The binder covers a patch of loops, flanked by helices and a strand, on a bacterial pyridoxamine 5'-phosphate oxidase N-terminal domain-containing protein. The patch mixes basic side chains with prolines and other nonpolar residues. Every structure and effect on binding here is computed, not measured.

Target: MAENAPAEMPPHLVQFLLGGQALVVATADENGAPVTTLMTWAVARNPQTLALAVDIRGRAMRNLRANGKVAIEALGDDICYGLRGTAVVEKEPMQSTPFPCALVAIRVEEVRDHSAAGVQFKGPSYNFHTDKEHRREVEEAIFAELKGPTPTI

Starting binder, 89 residues: SEEAVKKNQLETLDELASKFEKNGKDASAFRSTAEAVENDEENADSQFQMLLFDAKYKYGPSEELGFTFDYKWEKDEDGDYVVKLKIDK

Computed backbone of the complex, before any changes:
Amino acid sequence: MAENAPAEMPPHLVQFLLGGQALVVATADENGAPVTTLMTWAVARNPQTLALAVDIRGRAMRNLRANGKVAIEALGDDICYGLRGTAVVEKEPMQSTPFPCALVAIRVEEVRDHSAAGVQFKGPSYNFHTDKEHRREVEEAIFAELKGPTPTI
Amino acid sequence: SEEAVKKNQLETLDELASKFEKNGKDASAFRSTAEAVENDEENADSQFQMLLFDAKYKYGPSEELGFTFDYKWEKDEDGDYVVKLKIDK
């Protein structure tokens, strides 16, 4: 039956999520109200798993500890997807981050194509200011830690 | 506590700014960030975190400053993550 099929990110979404793409991550506060946080330290390990570096001191982490349900919007060039999943803290603290982050793995439970017929989605983009180019090397280390040992699954 | 984290941030910024100034270096980024922290600006915490990272990358082990510095994030006795600054020479 169609409702029993595994939730999977399509290949072009996995390829888009190699790190450094802006994701809107929605968490629930103590009253169940949605809170969004913009996150760029995110890597898809495989079609079912998205790994995030989440600030241990931040509101998103507090929310995720109390309620691990998360919704994510991925936006980019020809990328317009909504994801839902459940968060698990895999590592706390991460080694590579410039401030204390937890490695949070999202088990993807739902993938929805939010694109519209006849619309070419352009998506957001960002660059570092010229005096901040060194941050790119740090991001590469963060993305490597988020990938973890190369998974065989 | 928020007061303990804010105090730690202000002390860290003041110590670095003062050391930069004593060595004839531009401390304006540390002083402006301290103002943002003092005024509870919404982005002050992010500004603090990234300023320390950028400064360590640019100047950290460099003897050209007249001193070296490093820092790390540690949990204090209350469970809050705070910065422990180390300045040598």

Each step edits the binder and is compared with the reference, the best design so far.

## Step 1: Q49M, D54V

In the binder's third helix, Q49 hydrogen-bonds to target D55 and rests on F99. D54 forms salt bridges with target K132 and R135 and a hydrogen bond with H134. Do Q49M and D54V make a better, worse or equivalent binder?

A far worse one, the model predicts, with no reliable placement on the target. Both edits replace polar groups with nonpolar ones, so lost polar pairing is a likely cause.

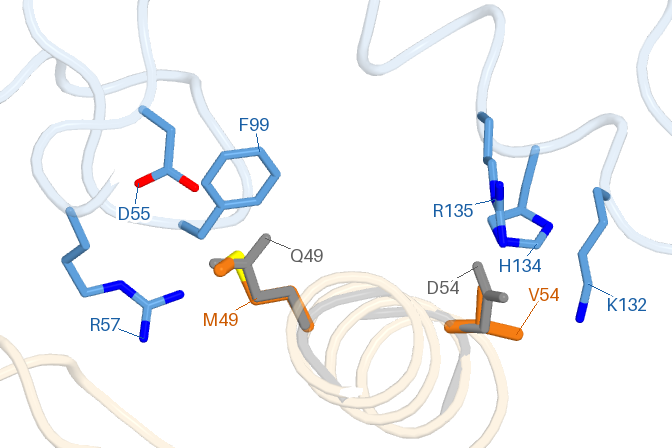
Q49M and D54V overlaid on the earlier pose near target D55, F99, K132, H134 and R135, with old side chains gray, new ones orange and target residues blue. Dashes in these pictures mark polar contacts in a single prediction; the text follows the consensus of the predictions, so the two can differ.

## Step 2: F53H, Y57N

On the same helix, binder F53 lies against target P98, H134 and V138, and binder Y57 against H134. Would a variant with F53H and Y57N bind better or worse?

Predicted binding drops, and the pose becomes uncertain. Histidine may suit the proline and valine less well than phenylalanine, though either edit could be responsible.

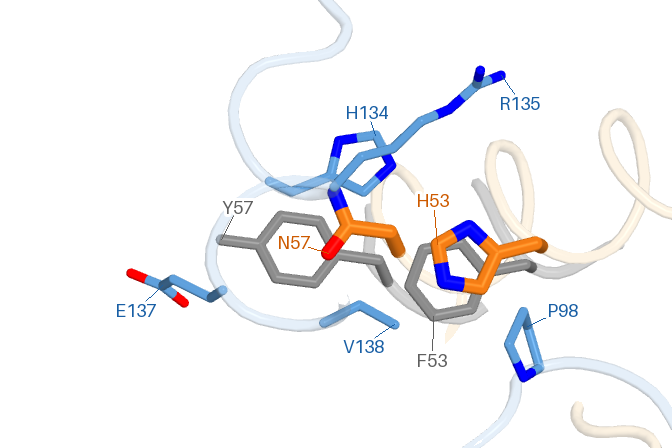
F53H and Y57N near target P98, H134 and V138.

## Step 3: Q9M, D54Y

Binder Q9, in the first helix, only grazes target R57, while D54 pairs with target K132 and R135. Do Q9M and D54Y compromise recognition?

Yes, severely in the prediction, and no convincing complex emerges. Tyrosine brings bulk without charge, probably a poor trade beside basic residues.

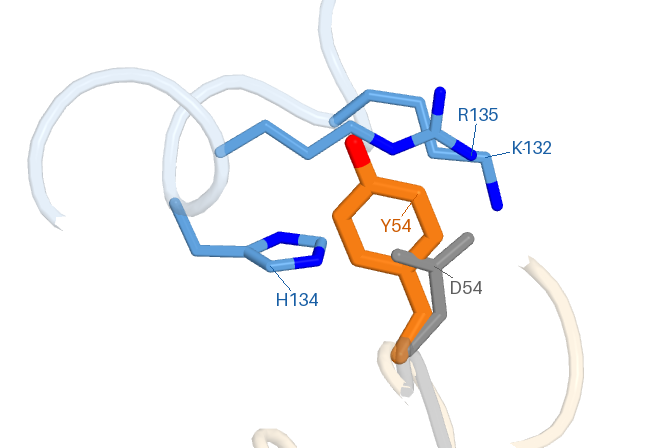
D54Y overlaid on the earlier pose near target K132, H134 and R135.

## Step 4: K7E, Q9K, Q49Y, W73E

Binder K7 has no lasting contact, Q9 brushes target R57, and Q49 meets target D55 and F99. W73, on the binder's first strand, leans on target R57, F99 and P100 and hydrogen-bonds to P98's backbone. Do K7E, Q9K, Q49Y and W73E hurt binding?

Yes, predicted binding falls sharply, leaving no trustworthy pose. Losing the broad tryptophan ring is one plausible cause, and placing lysine near an arginine is another.

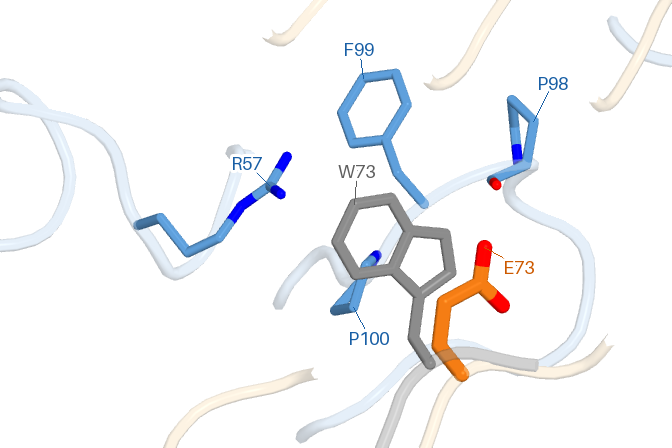
W73E near target R57, P98, F99 and P100.

## Step 5: D54N, Y81Q

Binder D54 holds target K132, H134 and R135. Y81, on the binder's second strand, rests on target I56, R57 and P100. Is the binder better, worse or equivalent with D54N and Y81Q?

It is predicted to be far worse and cannot be placed with confidence. Asparagine keeps aspartate's shape without its charge, which hints that charge matters, but the lost tyrosine ring could also explain the result.

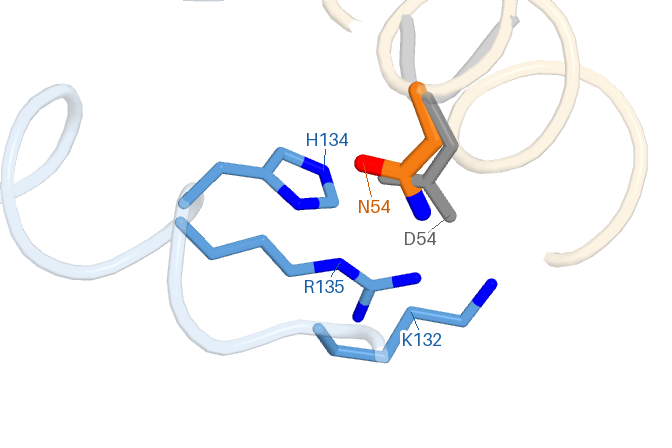
D54N overlaid on the earlier pose near target K132, H134 and R135.

## Step 6: K19A, K89N

Neither binder K19, in the first helix, nor K89, at the chain's end, touches the target steadily. Would a variant with K19A and K89N bind better or worse?

Predicted binding improves, and this becomes the reference. The new residues make no steady contact either. Binder Q49 switches its hydrogen bond from target D55 to R57, and D54 stops packing against H134. These shifts do not explain the gain, though less positive charge may suit a basic patch.

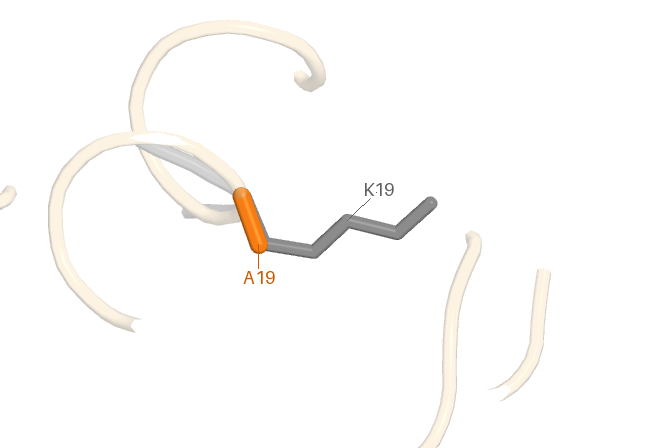
K19A, with no target residue near enough to draw.

## Step 7: Q49L, Y57R

Binder Q49 now hydrogen-bonds to target R57 and lies against it and F99. Binder Y57 rests on target H134. Do Q49L and Y57R compromise recognition?

Yes, the predicted loss is large and the pose unreliable. Leucine cannot make the hydrogen bond, and the new arginine may be unwelcome near the target's basic residues.

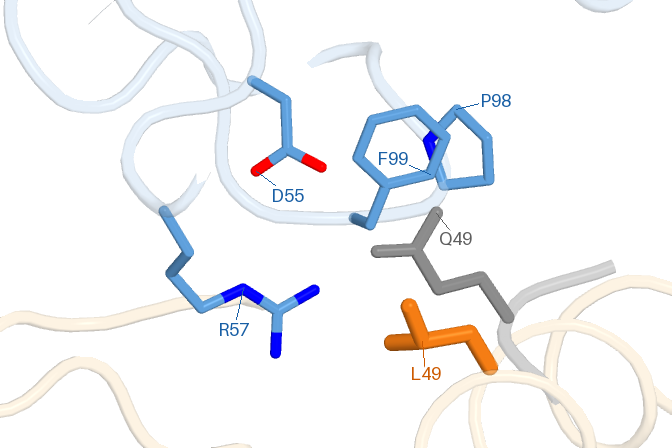
Q49L near target D55, R57 and F99.

## Step 8: A19E, F53D

Binder A19 has no steady contact, whereas F53 spans target P98, H134 and V138. Do A19E and F53D hurt binding?

Yes, according to the model. Binder E19 finds no partner. D53 touches target P98 and hydrogen-bonds to H134 but misses V138, and Q49 loses its bond to target R57. As in step 2, a polar residue seems a poor substitute for phenylalanine.

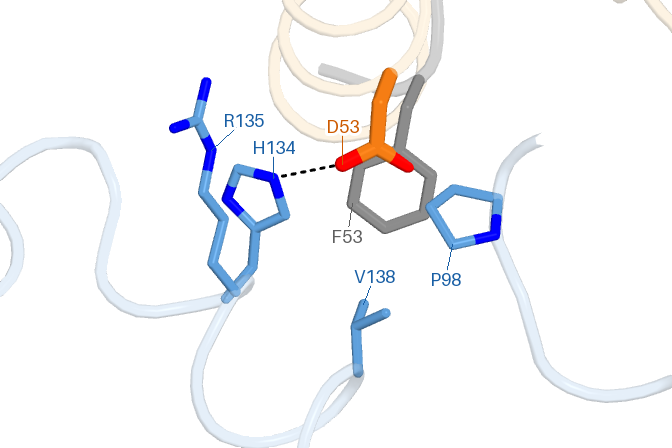
F53D near target P98, H134 and V138.

## Step 9: Q9D, K58L

Binder Q9 only skims target R57, and K58, in the third helix, has no steady contact. Do Q9D and K58L make a better, worse or equivalent binder?

A far better one by prediction, and both edits carry forward. Binder D9 forms a salt bridge with target R57, as does nothing at position 58, where leucine remains without a steady partner. Binder Y81 gains a backbone hydrogen bond to that arginine, and Q49 returns to target D55. The new charge pair is the likeliest reason, though removing the lysine may contribute.

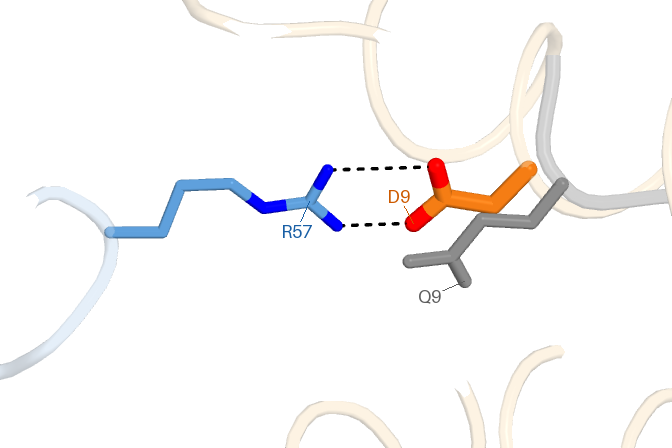
Q9D beside target R57.

## Step 10: V5E, D45F

Binder V5, in the first helix, grazes target R57. D45, in the third, forms a salt bridge with that arginine but sits near the like-charged target D55. Would a variant with V5E and D45F bind better or worse?

Predicted binding drops steeply. Binder E5 makes its own salt bridge to target R57, and F45 lies against D55 and R57, but binder W73 loses its packing on the arginine. Apparently an acid elsewhere cannot replace D45, or the new ring crowds the site.

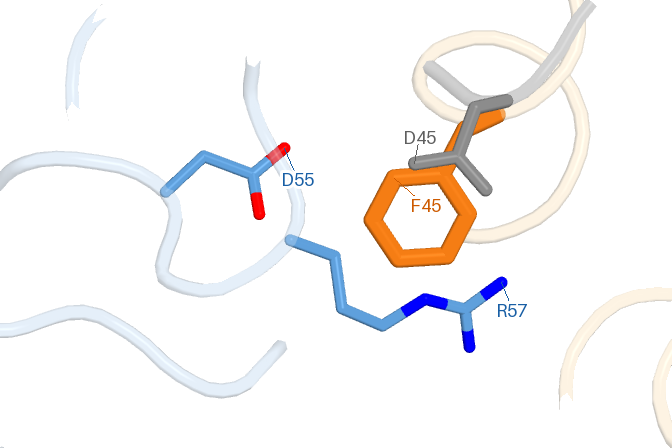
D45F beside target D55 and R57.

## Step 11: Q49Y, M50D

Binder Q49 meets target D55 and F99, and its neighbour M50 lies against target P98, F99 and R135. Do Q49Y and M50D compromise recognition?

Yes, modelled recognition weakens. Binder Y49 hydrogen-bonds to target D55 and R57 and still touches F99. D50 gains a salt bridge to target R135 but leaves P98 and F99. The added polar bonds may not repay the lost nonpolar cover.

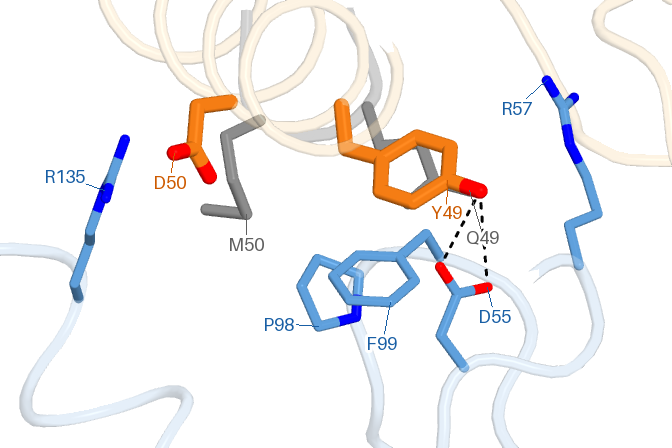
Q49Y and M50D near target D55, R57, P98, F99 and R135.

## Step 12: E15K, V37I, Y57V, P61S

Binder Y57 rests on target H134. E15 and V37, in the first two helices, and P61, in a loop, have no steady contact. Do E15K, V37I, Y57V and P61S hurt binding?

No, they are predicted to help, and all join the reference. Binder V57 keeps the contact with target H134, and D54 and L58 now pack against it too. The other new residues make no steady contact. A smaller side chain may let the helix settle closer, but no edit can be credited alone.

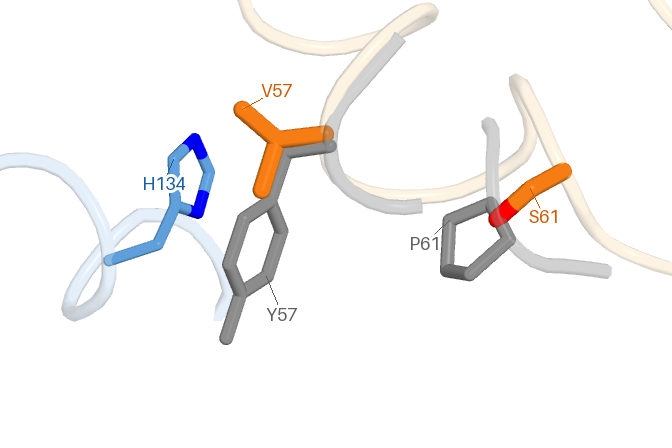
Y57V and P61S, with target H134.

## Step 13: D54S, V82A

Binder D54 engages target K132, H134 and R135, while V82, on the second strand, just brushes target R57. Is the binder better, worse or equivalent with D54S and V82A?

Far worse, the model predicts. Binder S54 manages only a hydrogen bond to target R135, L58 leaves H134, and A82 remains marginal. A new salt bridge from binder E42 to target R59 does not compensate. Every replacement of D54 so far removes its charge and accompanies a large loss, suggesting that the acid is needed.

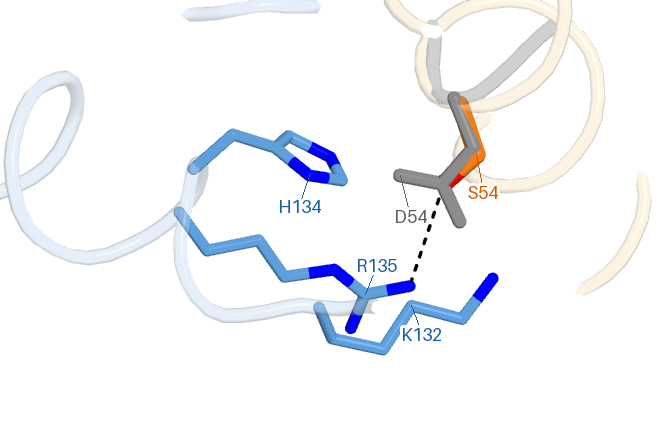
D54S near target K132, H134 and R135.

## Step 14: D9N, D45S

Binder D9 and D45 both form salt bridges with target R57. Would a variant with D9N and D45S bind better or worse?

Predicted binding is much weaker. Binder N9 loses steady contact, S45 offers the arginine only a hydrogen bond, and Y81 loses its backbone bond to it. Binder F53 also slips off target H134. Pairing the arginine's charge appears to matter more than easing repulsion from target D55.

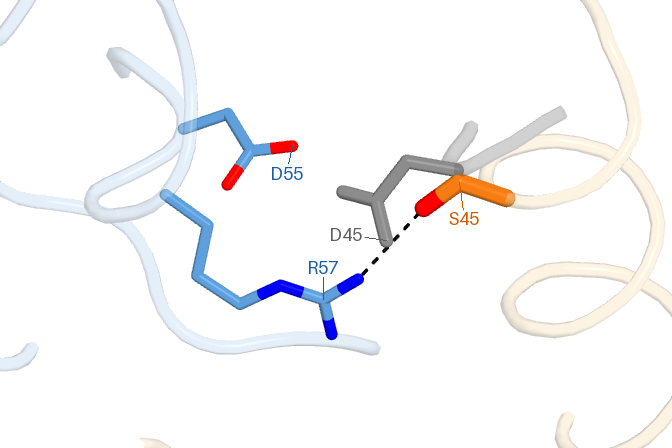
D45S beside target D55 and R57.

## Step 15: E42D, Q49M

Binder E42, in a loop, hardly reaches target R59. Q49 hydrogen-bonds to target D55 and rests on F99. Do E42D and Q49M compromise recognition?

Yes, predicted recognition declines. The shorter binder D42 has no steady contact, and M49 lies against target D55, R57 and F99 without a hydrogen bond. Packing alone may not satisfy these charged neighbours. Since tyrosine keeps the bond in step 11 and that variant also loses, the bond is no guarantee.

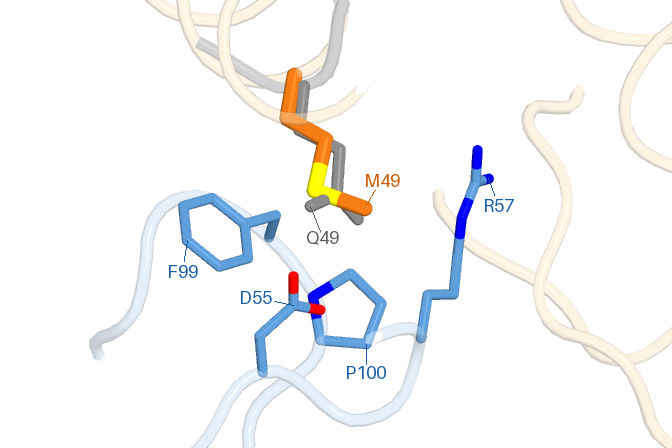
Q49M near target D55, R57, F99 and P100.

## Step 16: T12V, N89D

Binder T12, in the first helix, and the terminal N89 have no steady contact. Do T12V and N89D hurt binding?

No, predicted binding is essentially unchanged, and the reference stays. Neither new residue engages the target, which probably explains the indifference.

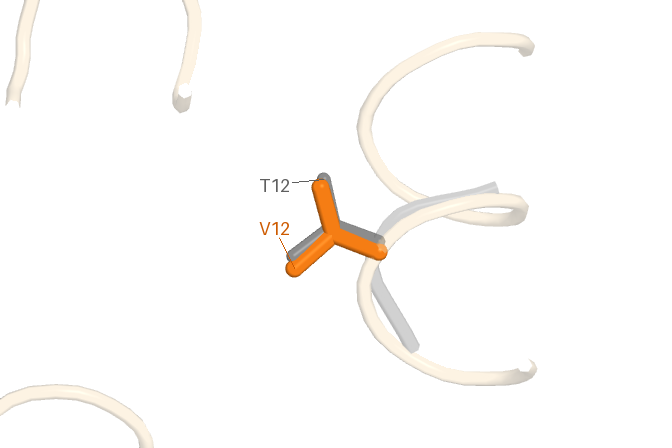
T12V, with no target residue near enough to draw.

## What the target wants

The best design comes from step 12 and carries Q9D, E15K, K19A, V37I, Y57V, K58L, P61S and K89N. It is predicted to bind far better than the start, with a confidently modelled interface.

Final binder: SEEAVKKNDLETLDKLASAFEKNGKDASAFRSTAEAIENDEENADSQFQMLLFDAKVLYGSSEELGFTFDYKWEKDEDGDYVVKLKIDN

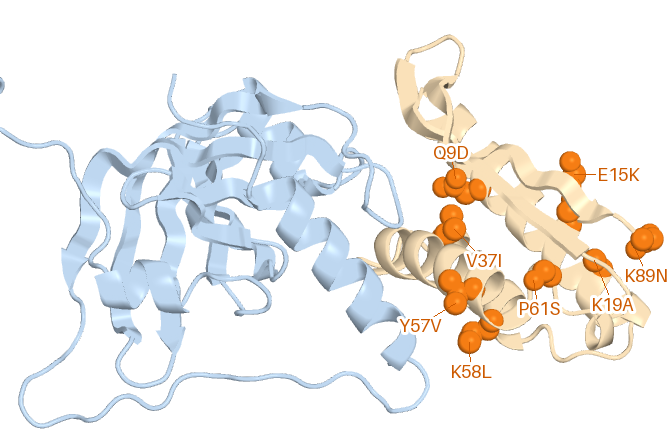
The whole final complex, with the target pale blue, the binder pale orange and side chains that differ from the start as orange spheres.

Because edits always come in groups, preferences at single positions are inferences. The predictions favor acids at binder positions 9 and 45 for target R57, and at 54 for target K132 and R135. They favor glutamine at binder 49, bonding to target D55.

Around these polar contacts, the predictions favor nonpolar cover: binder M50 on target F99, F53 on P98, H134 and V138, and W73 and Y81 on the loops bearing I56, R57, F99 and P100. Aliphatic side chains suffice at binder 57 and 58, against target H134.

They argue against neutralizing those acids, adding positive charge near the target's basic residues, or trading the nonpolar side chains at binder 50, 53, 73 and 81 for polar ones, even when a new hydrogen bond or salt bridge results.